The starting design was an 84-residue minibinder with both strands and helix in its fold, and the prediction could not settle on how it sat against its target, small ubiquitin-related modifier 1-like from Cucurbitaceae.

The target sequence: MSKREESTRKPESEPDPEYVNIKVNGQDGSEVYFRVRKKTQLKKLMASYCQRQGQDQRIVAFLLDGHHITGNQTPEQLELKDGDEIDAMNHHGGGGGANCGFL

The starting binder: MKPIKFKVGEYSFIIGRKKNPDVDAYVADITRKGKVNIFVFDADNQKELKAFEEMLKFIIKNLAPKKVRKRLRKLLKEVKKLRQ

The two are predicted to dock like this:
Amino acid sequence: MSKREESTRKPESEPDPEYVNIKVNGQDGSEVYFRVRKKTQLKKLMASYCQRQGQDQRIVAFLLDGHHITGNQTPEQLELKDGDEIDAMNHHGGGGGANCGFL
Amino acid sequence: MKPIKFKVGEYSFIIGRKKNPDVDAYVADITRKGKVNIFVFDADNQKELKAFEEMLKFIIKNLAPKKVRKRLRKLLKEVKKLRQ
């Protein structure tokens, strides 16, 4: 007796070795998951994160295991694996994140 | 472009483009029950443009509410112009 129905899922079901899933932890407790190619420069992830969070990219530092990372680095260069975590930490200026984060 | 925002079932979609002198990427932000998943497609990479185009086609055909279909089709046309 078959219990399984024909539920169709999106075609993103299998891991692709060219891509990595990275979790970004914000200081506010937010968790944002990114799927990017291993060869994509992280500045694209960083810009997207700041845009979503409404934060000024100039005041957000990204850390991997406590070490500052830069936008010119790639997941491949950092040997990032699925589920690895990056911490996003802002050096808050008095202006409170208003001007560059509009979607 | 202004982001295209819509909901389908439990999923919230925000689709847009982040472009500045250092970054040009299409972004699909898909959130379900507070879990945020962001897909980043490098606008300067033909394979990634193809992947984004296919995602847009799927969304338009299967998921998109009426109120955003025109905007999504316009975005799809823009992406097709960037493809070689």

Each candidate was made by mutating the best design so far, called the parent, and all mutations were in the binder. Every structure and binding effect described here was computed, and none was measured in an experiment.

## Candidate 1: Glu48→Tyr

Glu48→Tyr replaced an acid in the binder's first helix with an aromatic ring. With the parent's placement unresolved, Glu48 had no assignable partners. The mutation was expected to reduce affinity. This candidate could not be placed reliably either, so no contact explained the loss.

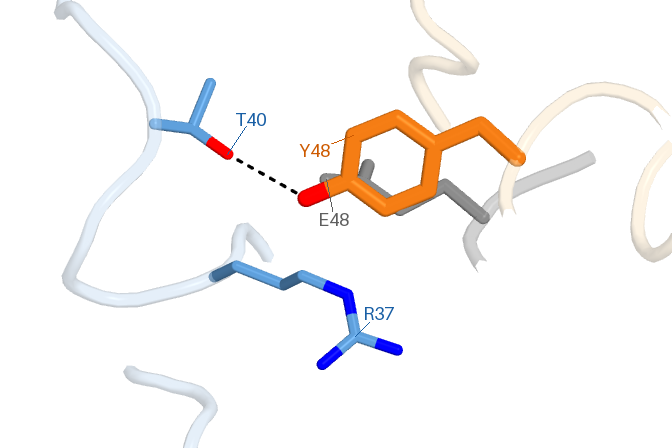
Glu48→Tyr near target Arg37 and Thr40, with the old side chain in gray, the new one in orange and target residues in blue. Only one of the repeated predictions is pictured each time, with dashes for its possible hydrogen bonds; only those that persist from model to model count as bonds in the text.

## Candidate 2: Asp29→Gln and Asn37→Trp

Asp29→Gln in the third strand came with Asn37→Trp in the fourth, both at positions whose contacts were unknown. Predicted affinity was about the same, and the parent stayed. Trp37 lay against target Asn21 and Tyr33, while Gln29 grazed target Arg52, but these contacts brought no clear advantage.

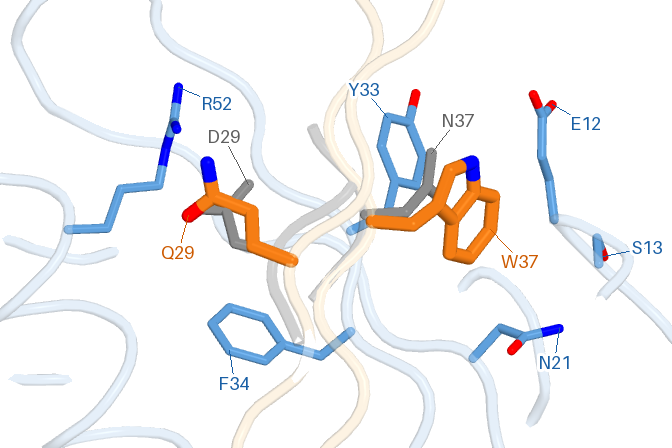
Asp29→Gln and Asn37→Trp, with target residues including Asn21, Tyr33, Phe34 and Arg52.

## Candidate 3: Phe39→Met and Val40→Ser

Phe39→Met and Val40→Ser changed neighbors in the fourth strand, neither with established partners. The pair was predicted to diminish binding, and the placement remained uncertain. Serine is more polar than valine and less inclined to form a strand, which may have mattered, though the two mutations could not be separated.

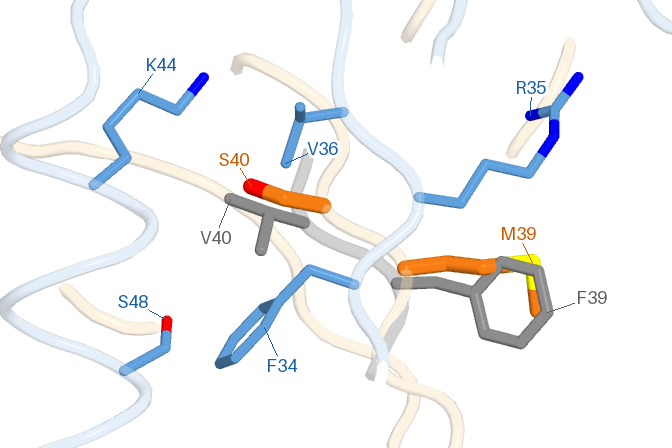
Phe39→Met and Val40→Ser, with target Phe34, Arg35, Val36, Lys44 and Ser48.

## Candidate 4: Asp24→Tyr

Asp24→Tyr exchanged a small acid in the third strand, its contacts undetermined, for a bulky ring. This candidate was predicted to bind more weakly. No dependable arrangement of the complex emerged to show why.

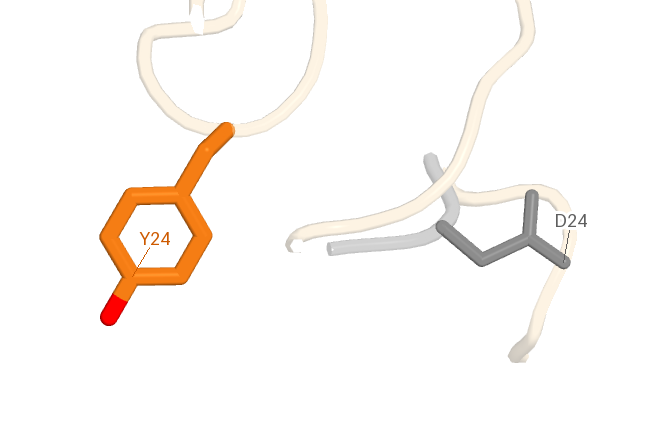
Asp24→Tyr, with the old binder laid onto the new pose and no target residue close enough to draw.

## Candidate 5: Val36→Leu

Val36→Leu lengthened a fourth-strand side chain whose position against the target was unresolved. The change was expected to hurt, and the binder still had no definite seat. Leucine lacks the branch next to the backbone that suits valine to strands, which is one possible reason.

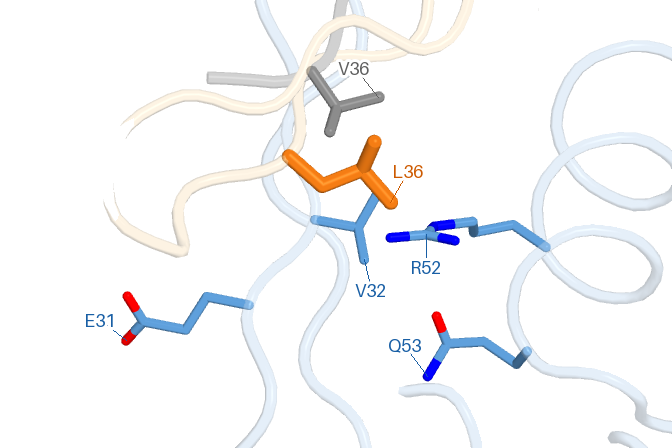
Val36→Leu, with target Glu31, Val32, Arg52 and Gln53.

## Candidate 6: Asp29→Leu and Gly34→Asn

Asp29→Leu removed a charge from the third strand, and Gly34→Asn added a side chain in the following loop. Neither original residue had known partners. Predicted affinity was lower. Without a trustworthy pose, the lost acid and the altered loop both remained possible causes.

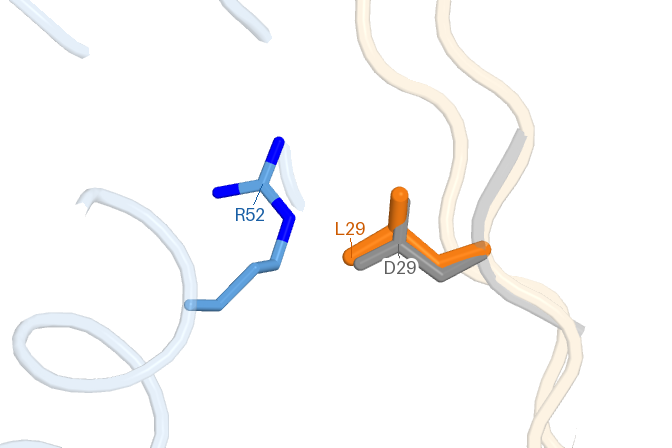
Asp29→Leu near target Arg52, with the old binder laid onto the new pose.

## Candidate 7: Glu48→Asp

Glu48→Asp kept the negative charge in the first helix but shortened the side chain by one carbon. What the glutamate touched was unknown. The mutation was predicted to boost binding greatly, and this candidate became the parent.

The complex now had a well-defined arrangement. Asp48 hydrogen-bonded to target Tyr19 and rested against target Arg37, forming a salt bridge with it. The shorter, less flexible side chain probably held its carboxylate where it could reach both partners.

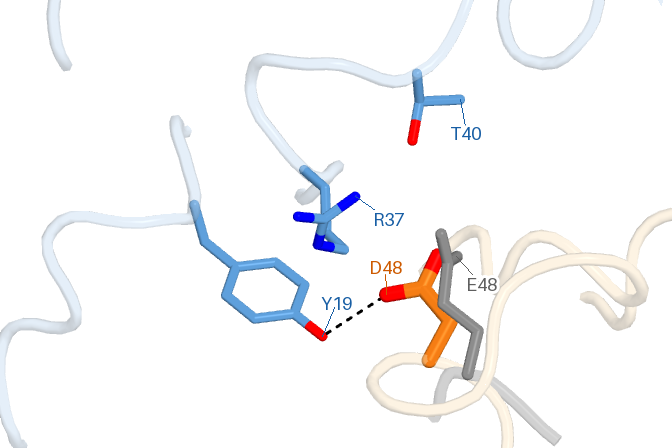
Glu48→Asp, with target Tyr19, Arg37 and Thr40.

## Candidate 8: Val40→Ala

Val40→Ala trimmed a fourth-strand residue that packed against target Phe34 and Val36 and shared a backbone hydrogen bond with target Arg35. Predicted affinity was far lower, and the binder could no longer be placed with confidence. Alanine can make the same backbone bond, so valine's hydrophobic bulk and strand preference were the likelier losses.

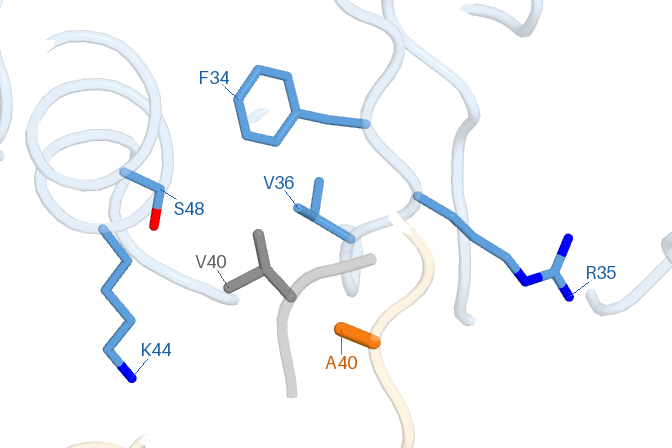
Val40→Ala, with target Phe34, Arg35, Val36, Lys44 and Ser48.

## Candidate 9: Asp29→Glu and Phe39→His

Asp29→Glu lengthened an acid that was salt-bridged to target Arg52, while Phe39→His replaced a ring lying against target Glu12 and Arg35. Together they were expected to enhance affinity, and both were carried forward.

Glu29 kept the salt bridge, and His39 touched only target Arg35. The binder shifted, bringing its Lys18 against target Gln51 and its Asp42 into a salt bridge with target Lys44, while its Ile38 left target Arg52. A longer acid may have allowed this move without giving up the arginine, but neither mutation was tested alone.

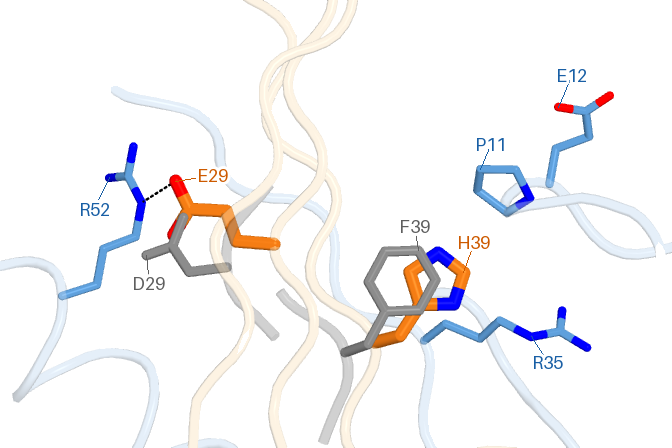
Asp29→Glu and Phe39→His, with target Pro11, Glu12, Arg35 and Arg52.

## Candidate 10: Lys35→Asn and Val36→Ala

Lys35→Asn and Val36→Ala shortened adjacent side chains in the fourth strand. Lys35 had leaned on target Tyr33, while Val36 bonded to that tyrosine's backbone and touched target Arg52. The candidate was predicted to bind much more weakly.

The backbone bond survived, but both side-chain contacts disappeared, and binder Asp24 and Val40 lost their contacts with target Lys44. Reduced packing may have loosened the wider interface, though this pair alone could not show which mutation was responsible.

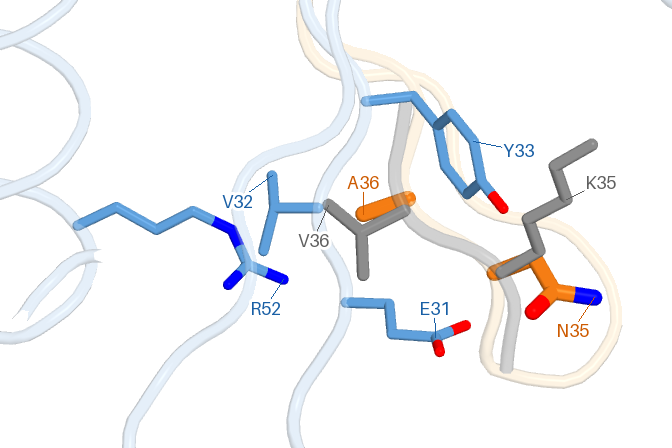
Lys35→Asn and Val36→Ala, with target Glu31, Val32, Tyr33 and Arg52.

## Candidate 11: Arg32→Pro

Arg32→Pro altered a third-strand residue that had no lasting contact with the target. It was expected to reduce affinity sharply.

Pro32 made no steady contact either, yet the binder moved. Its Asp24, His39 and Asp42 gained interactions with target Lys44, Tyr19 and Thr40, respectively, while its Lys18 lost target Gln51 and its Val23 lost target Lys43. Proline cannot donate a backbone hydrogen bond, so it may have distorted the sheet supporting the interface.

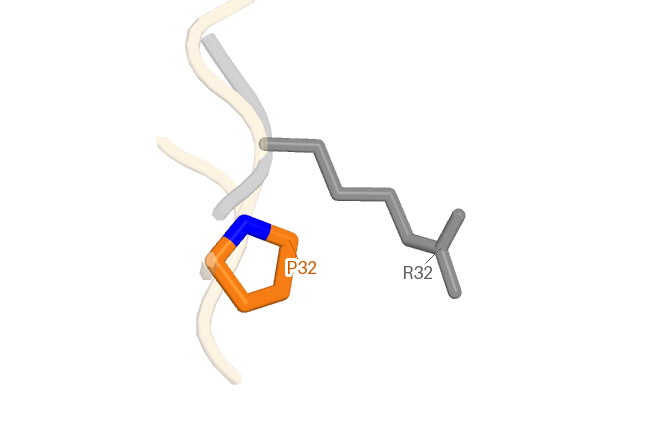
Arg32→Pro, with the old binder laid onto the new pose and no target residue near enough to show.

## Candidate 12: Glu29→Tyr

Glu29→Tyr put an aromatic ring in place of the acid that lay along target Arg52 and paired with its charge. This was predicted to diminish binding severely, and the placement became uncertain. Losing the salt bridge was a plausible cause, although glutamine had been tolerated here in candidate 2, on another parent and alongside another mutation. Tyrosine's bulk may also have counted.

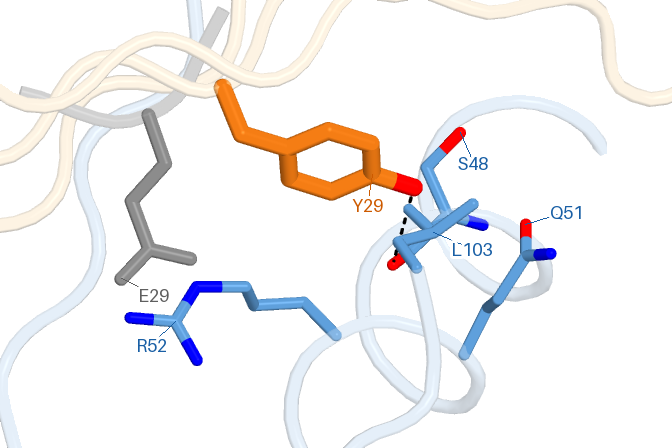
Glu29→Tyr, with target Ser48, Gln51, Arg52 and Leu103.

## Candidate 13: Lys18→Phe

Lys18→Phe changed a second-strand residue that touched Ala47 and Gln51 on the target's helix and hydrogen-bonded to the latter. Predicted affinity hardly moved, so the parent was retained. Phe18 touched the same residues without the hydrogen bond, suggesting that nonpolar contact could make up for it.

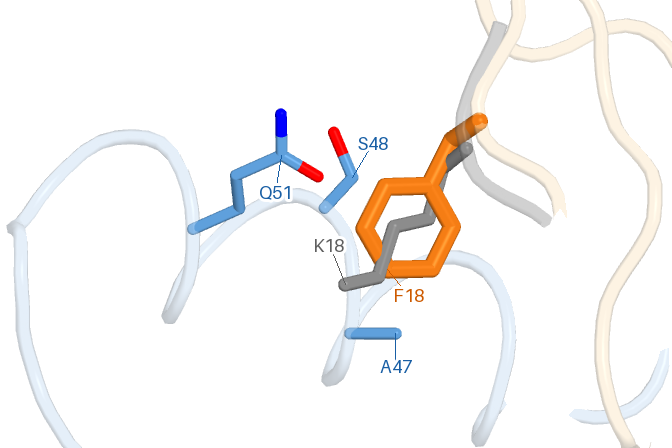
Lys18→Phe, with target Ala47, Ser48 and Gln51.

## Candidate 14: Val23→Glu

Val23→Glu introduced an acid in the third strand, where valine nestled against target Lys43, Lys44 and Ala47. Binding was predicted to stay much the same, and the mutation was not kept. Glu23 lost the contact with target Lys44 and gained a hydrogen bond to target Gln57, perhaps an even trade. It formed no salt bridge with either lysine.

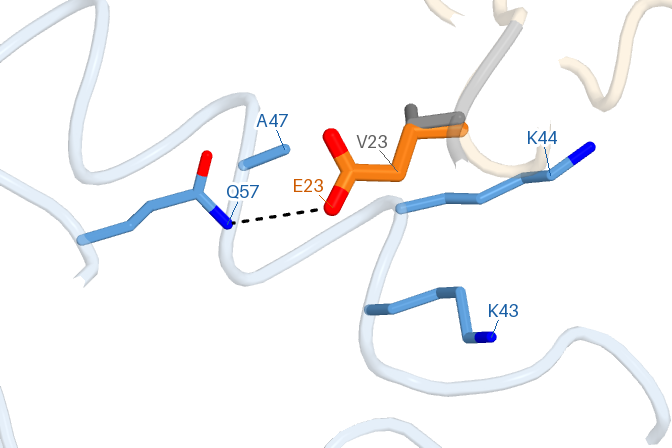
Val23→Glu, with target Lys43, Lys44, Ala47 and Gln57.

## Candidate 15: Lys18→Ile

Lys18→Ile placed a branched hydrophobic side chain where lysine met target Ala47 and hydrogen-bonded to target Gln51. This candidate was predicted to bind more tightly and became the parent.

Ile18 packed against both residues and also reached target Ser48. Since phenylalanine had made little difference, hydrophobicity alone seemed insufficient. Isoleucine's shape probably fitted the helix surface better, and it also suits a strand.

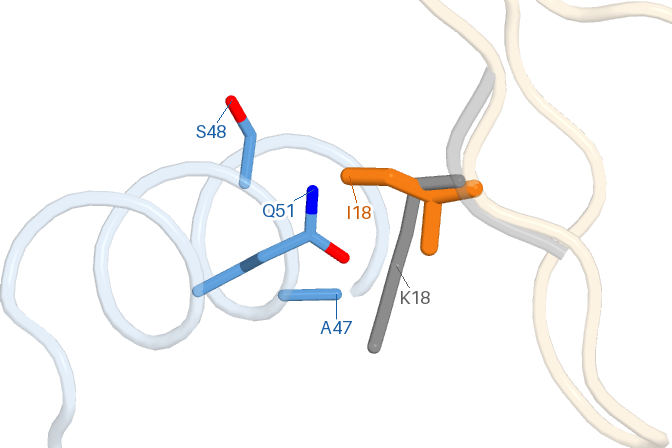
Lys18→Ile, with target Ala47, Ser48 and Gln51.

## Candidate 16: Lys35→Asn and Met55→Leu

Lys35→Asn removed the lysine resting on target Tyr33, and Met55→Leu changed a first-helix residue with no persistent target contact. The pair was expected to leave affinity essentially unchanged, and neither was carried forward. Neither new side chain engaged the target steadily. Elsewhere, binder His39 gained packing against target Tyr19 while binder Asp48 lost its packing against target Arg37, changes that may have offset each other.

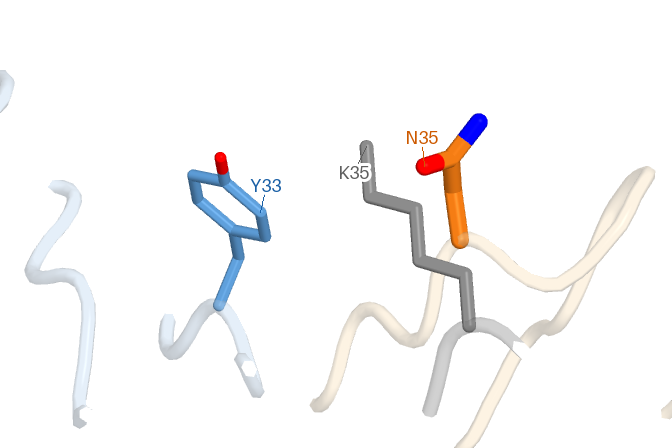
Lys35→Asn beside target Tyr33.

## Candidate 17: Asp48→Pro

Asp48→Pro replaced the acid that hydrogen-bonded to target Tyr19 and formed a salt bridge with target Arg37. The mutation was expected to hurt. Pro48 still touched the arginine but could make neither polar interaction, suggesting that the carboxylate contributed more than simple contact.

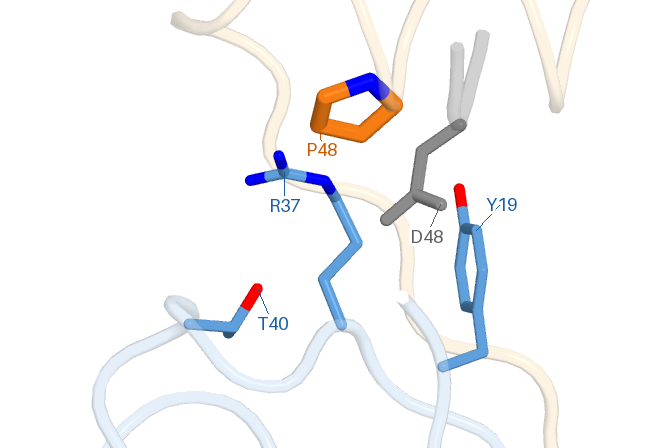
Asp48→Pro, with target Tyr19, Arg37 and Thr40.

## Candidate 18: Val36→Lys

Val36→Lys added a positive charge where valine packed against target Val32 and Arg52 and paired with the backbone of target Tyr33. Predicted affinity was much lower. Lys36 kept the backbone bond and the contact with target Val32, but its charge sat close to target Arg52. Repulsion in place of snug packing was the likely cause.

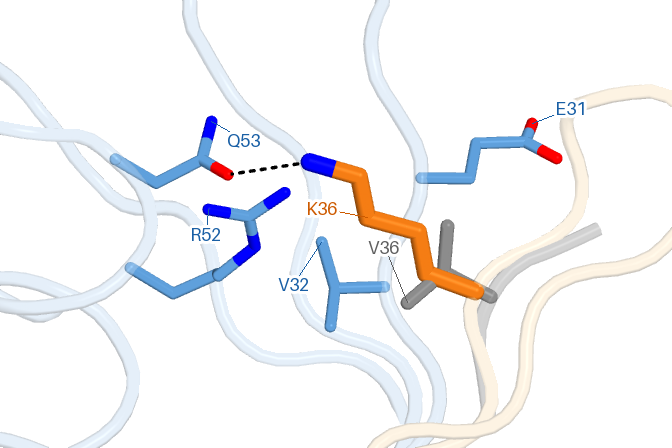
Val36→Lys, with target Glu31, Val32, Arg52 and Gln53.

## Candidate 19: Lys35→Asn

Lys35→Asn, this time alone, replaced the side chain lying on target Tyr33. No appreciable change in binding was predicted, and the parent stayed. Asn35 had no stable target contact, so that packing appeared dispensable. This pointed to Val36→Ala as the main problem in candidate 10, although the parents differed at position 18.

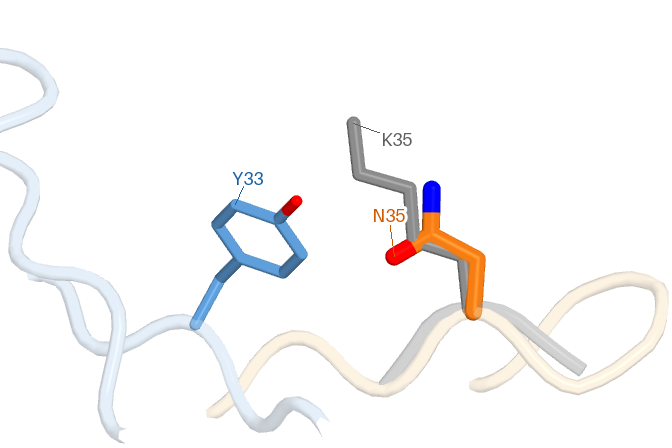
Lys35→Asn, shown with target Tyr33.

## The final design and what the target wants

Candidate 15 was the best overall. It carried Lys18→Ile, Asp29→Glu, Phe39→His and Glu48→Asp, had a confidently modelled interface, and was predicted to bind far more tightly than the start.

Its sequence: MKPIKFKVGEYSFIIGRIKNPDVDAYVAEITRKGKVNIHVFDADNQKDLKAFEEMLKFIIKNLAPKKVRKRLRKLLKEVKKLRQ

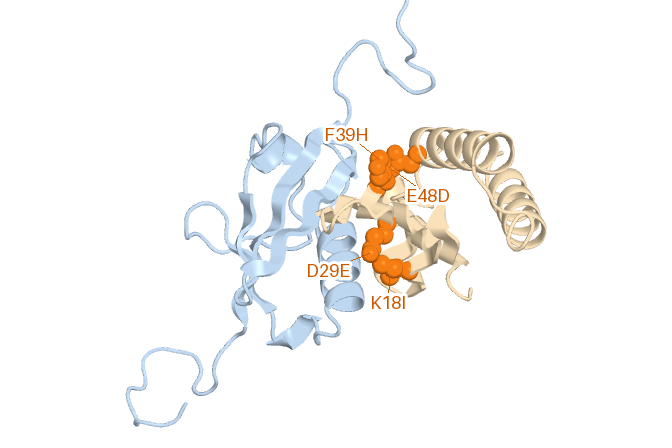
The final complex, with the target in pale blue, the binder in pale orange and side chains that differ from the start as orange spheres.

The predictions favored a binder whose fourth strand paired with a target strand, using backbone hydrogen bonds from binder Val36, Ile38 and Val40 to target Tyr33 and Arg35. Those branched hydrophobic side chains covered target Val32 and Phe34. Against the target's helix, isoleucine was preferred at binder position 18, while position 23 accepted valine or glutamate.

Around this core, the predictions favored acids facing the target's positive charges: binder Glu29 at target Arg52, binder Asp42 at target Lys44, and binder Asp48 at target Arg37, with a hydrogen bond to target Tyr19. Length mattered as well as charge, since aspartate fared far better than glutamate at position 48. Binder Lys35, by contrast, could give up its contact at little predicted cost.

The changes to avoid, according to the predictions, were shrinking binder Val40, replacing binder Val36 (especially with a positive charge beside target Arg52), and exchanging the acids at positions 24, 29 or 48 for tyrosine. Proline was disfavored both at position 48 and at position 32 in the supporting strand, even though the latter had no steady contact with the target.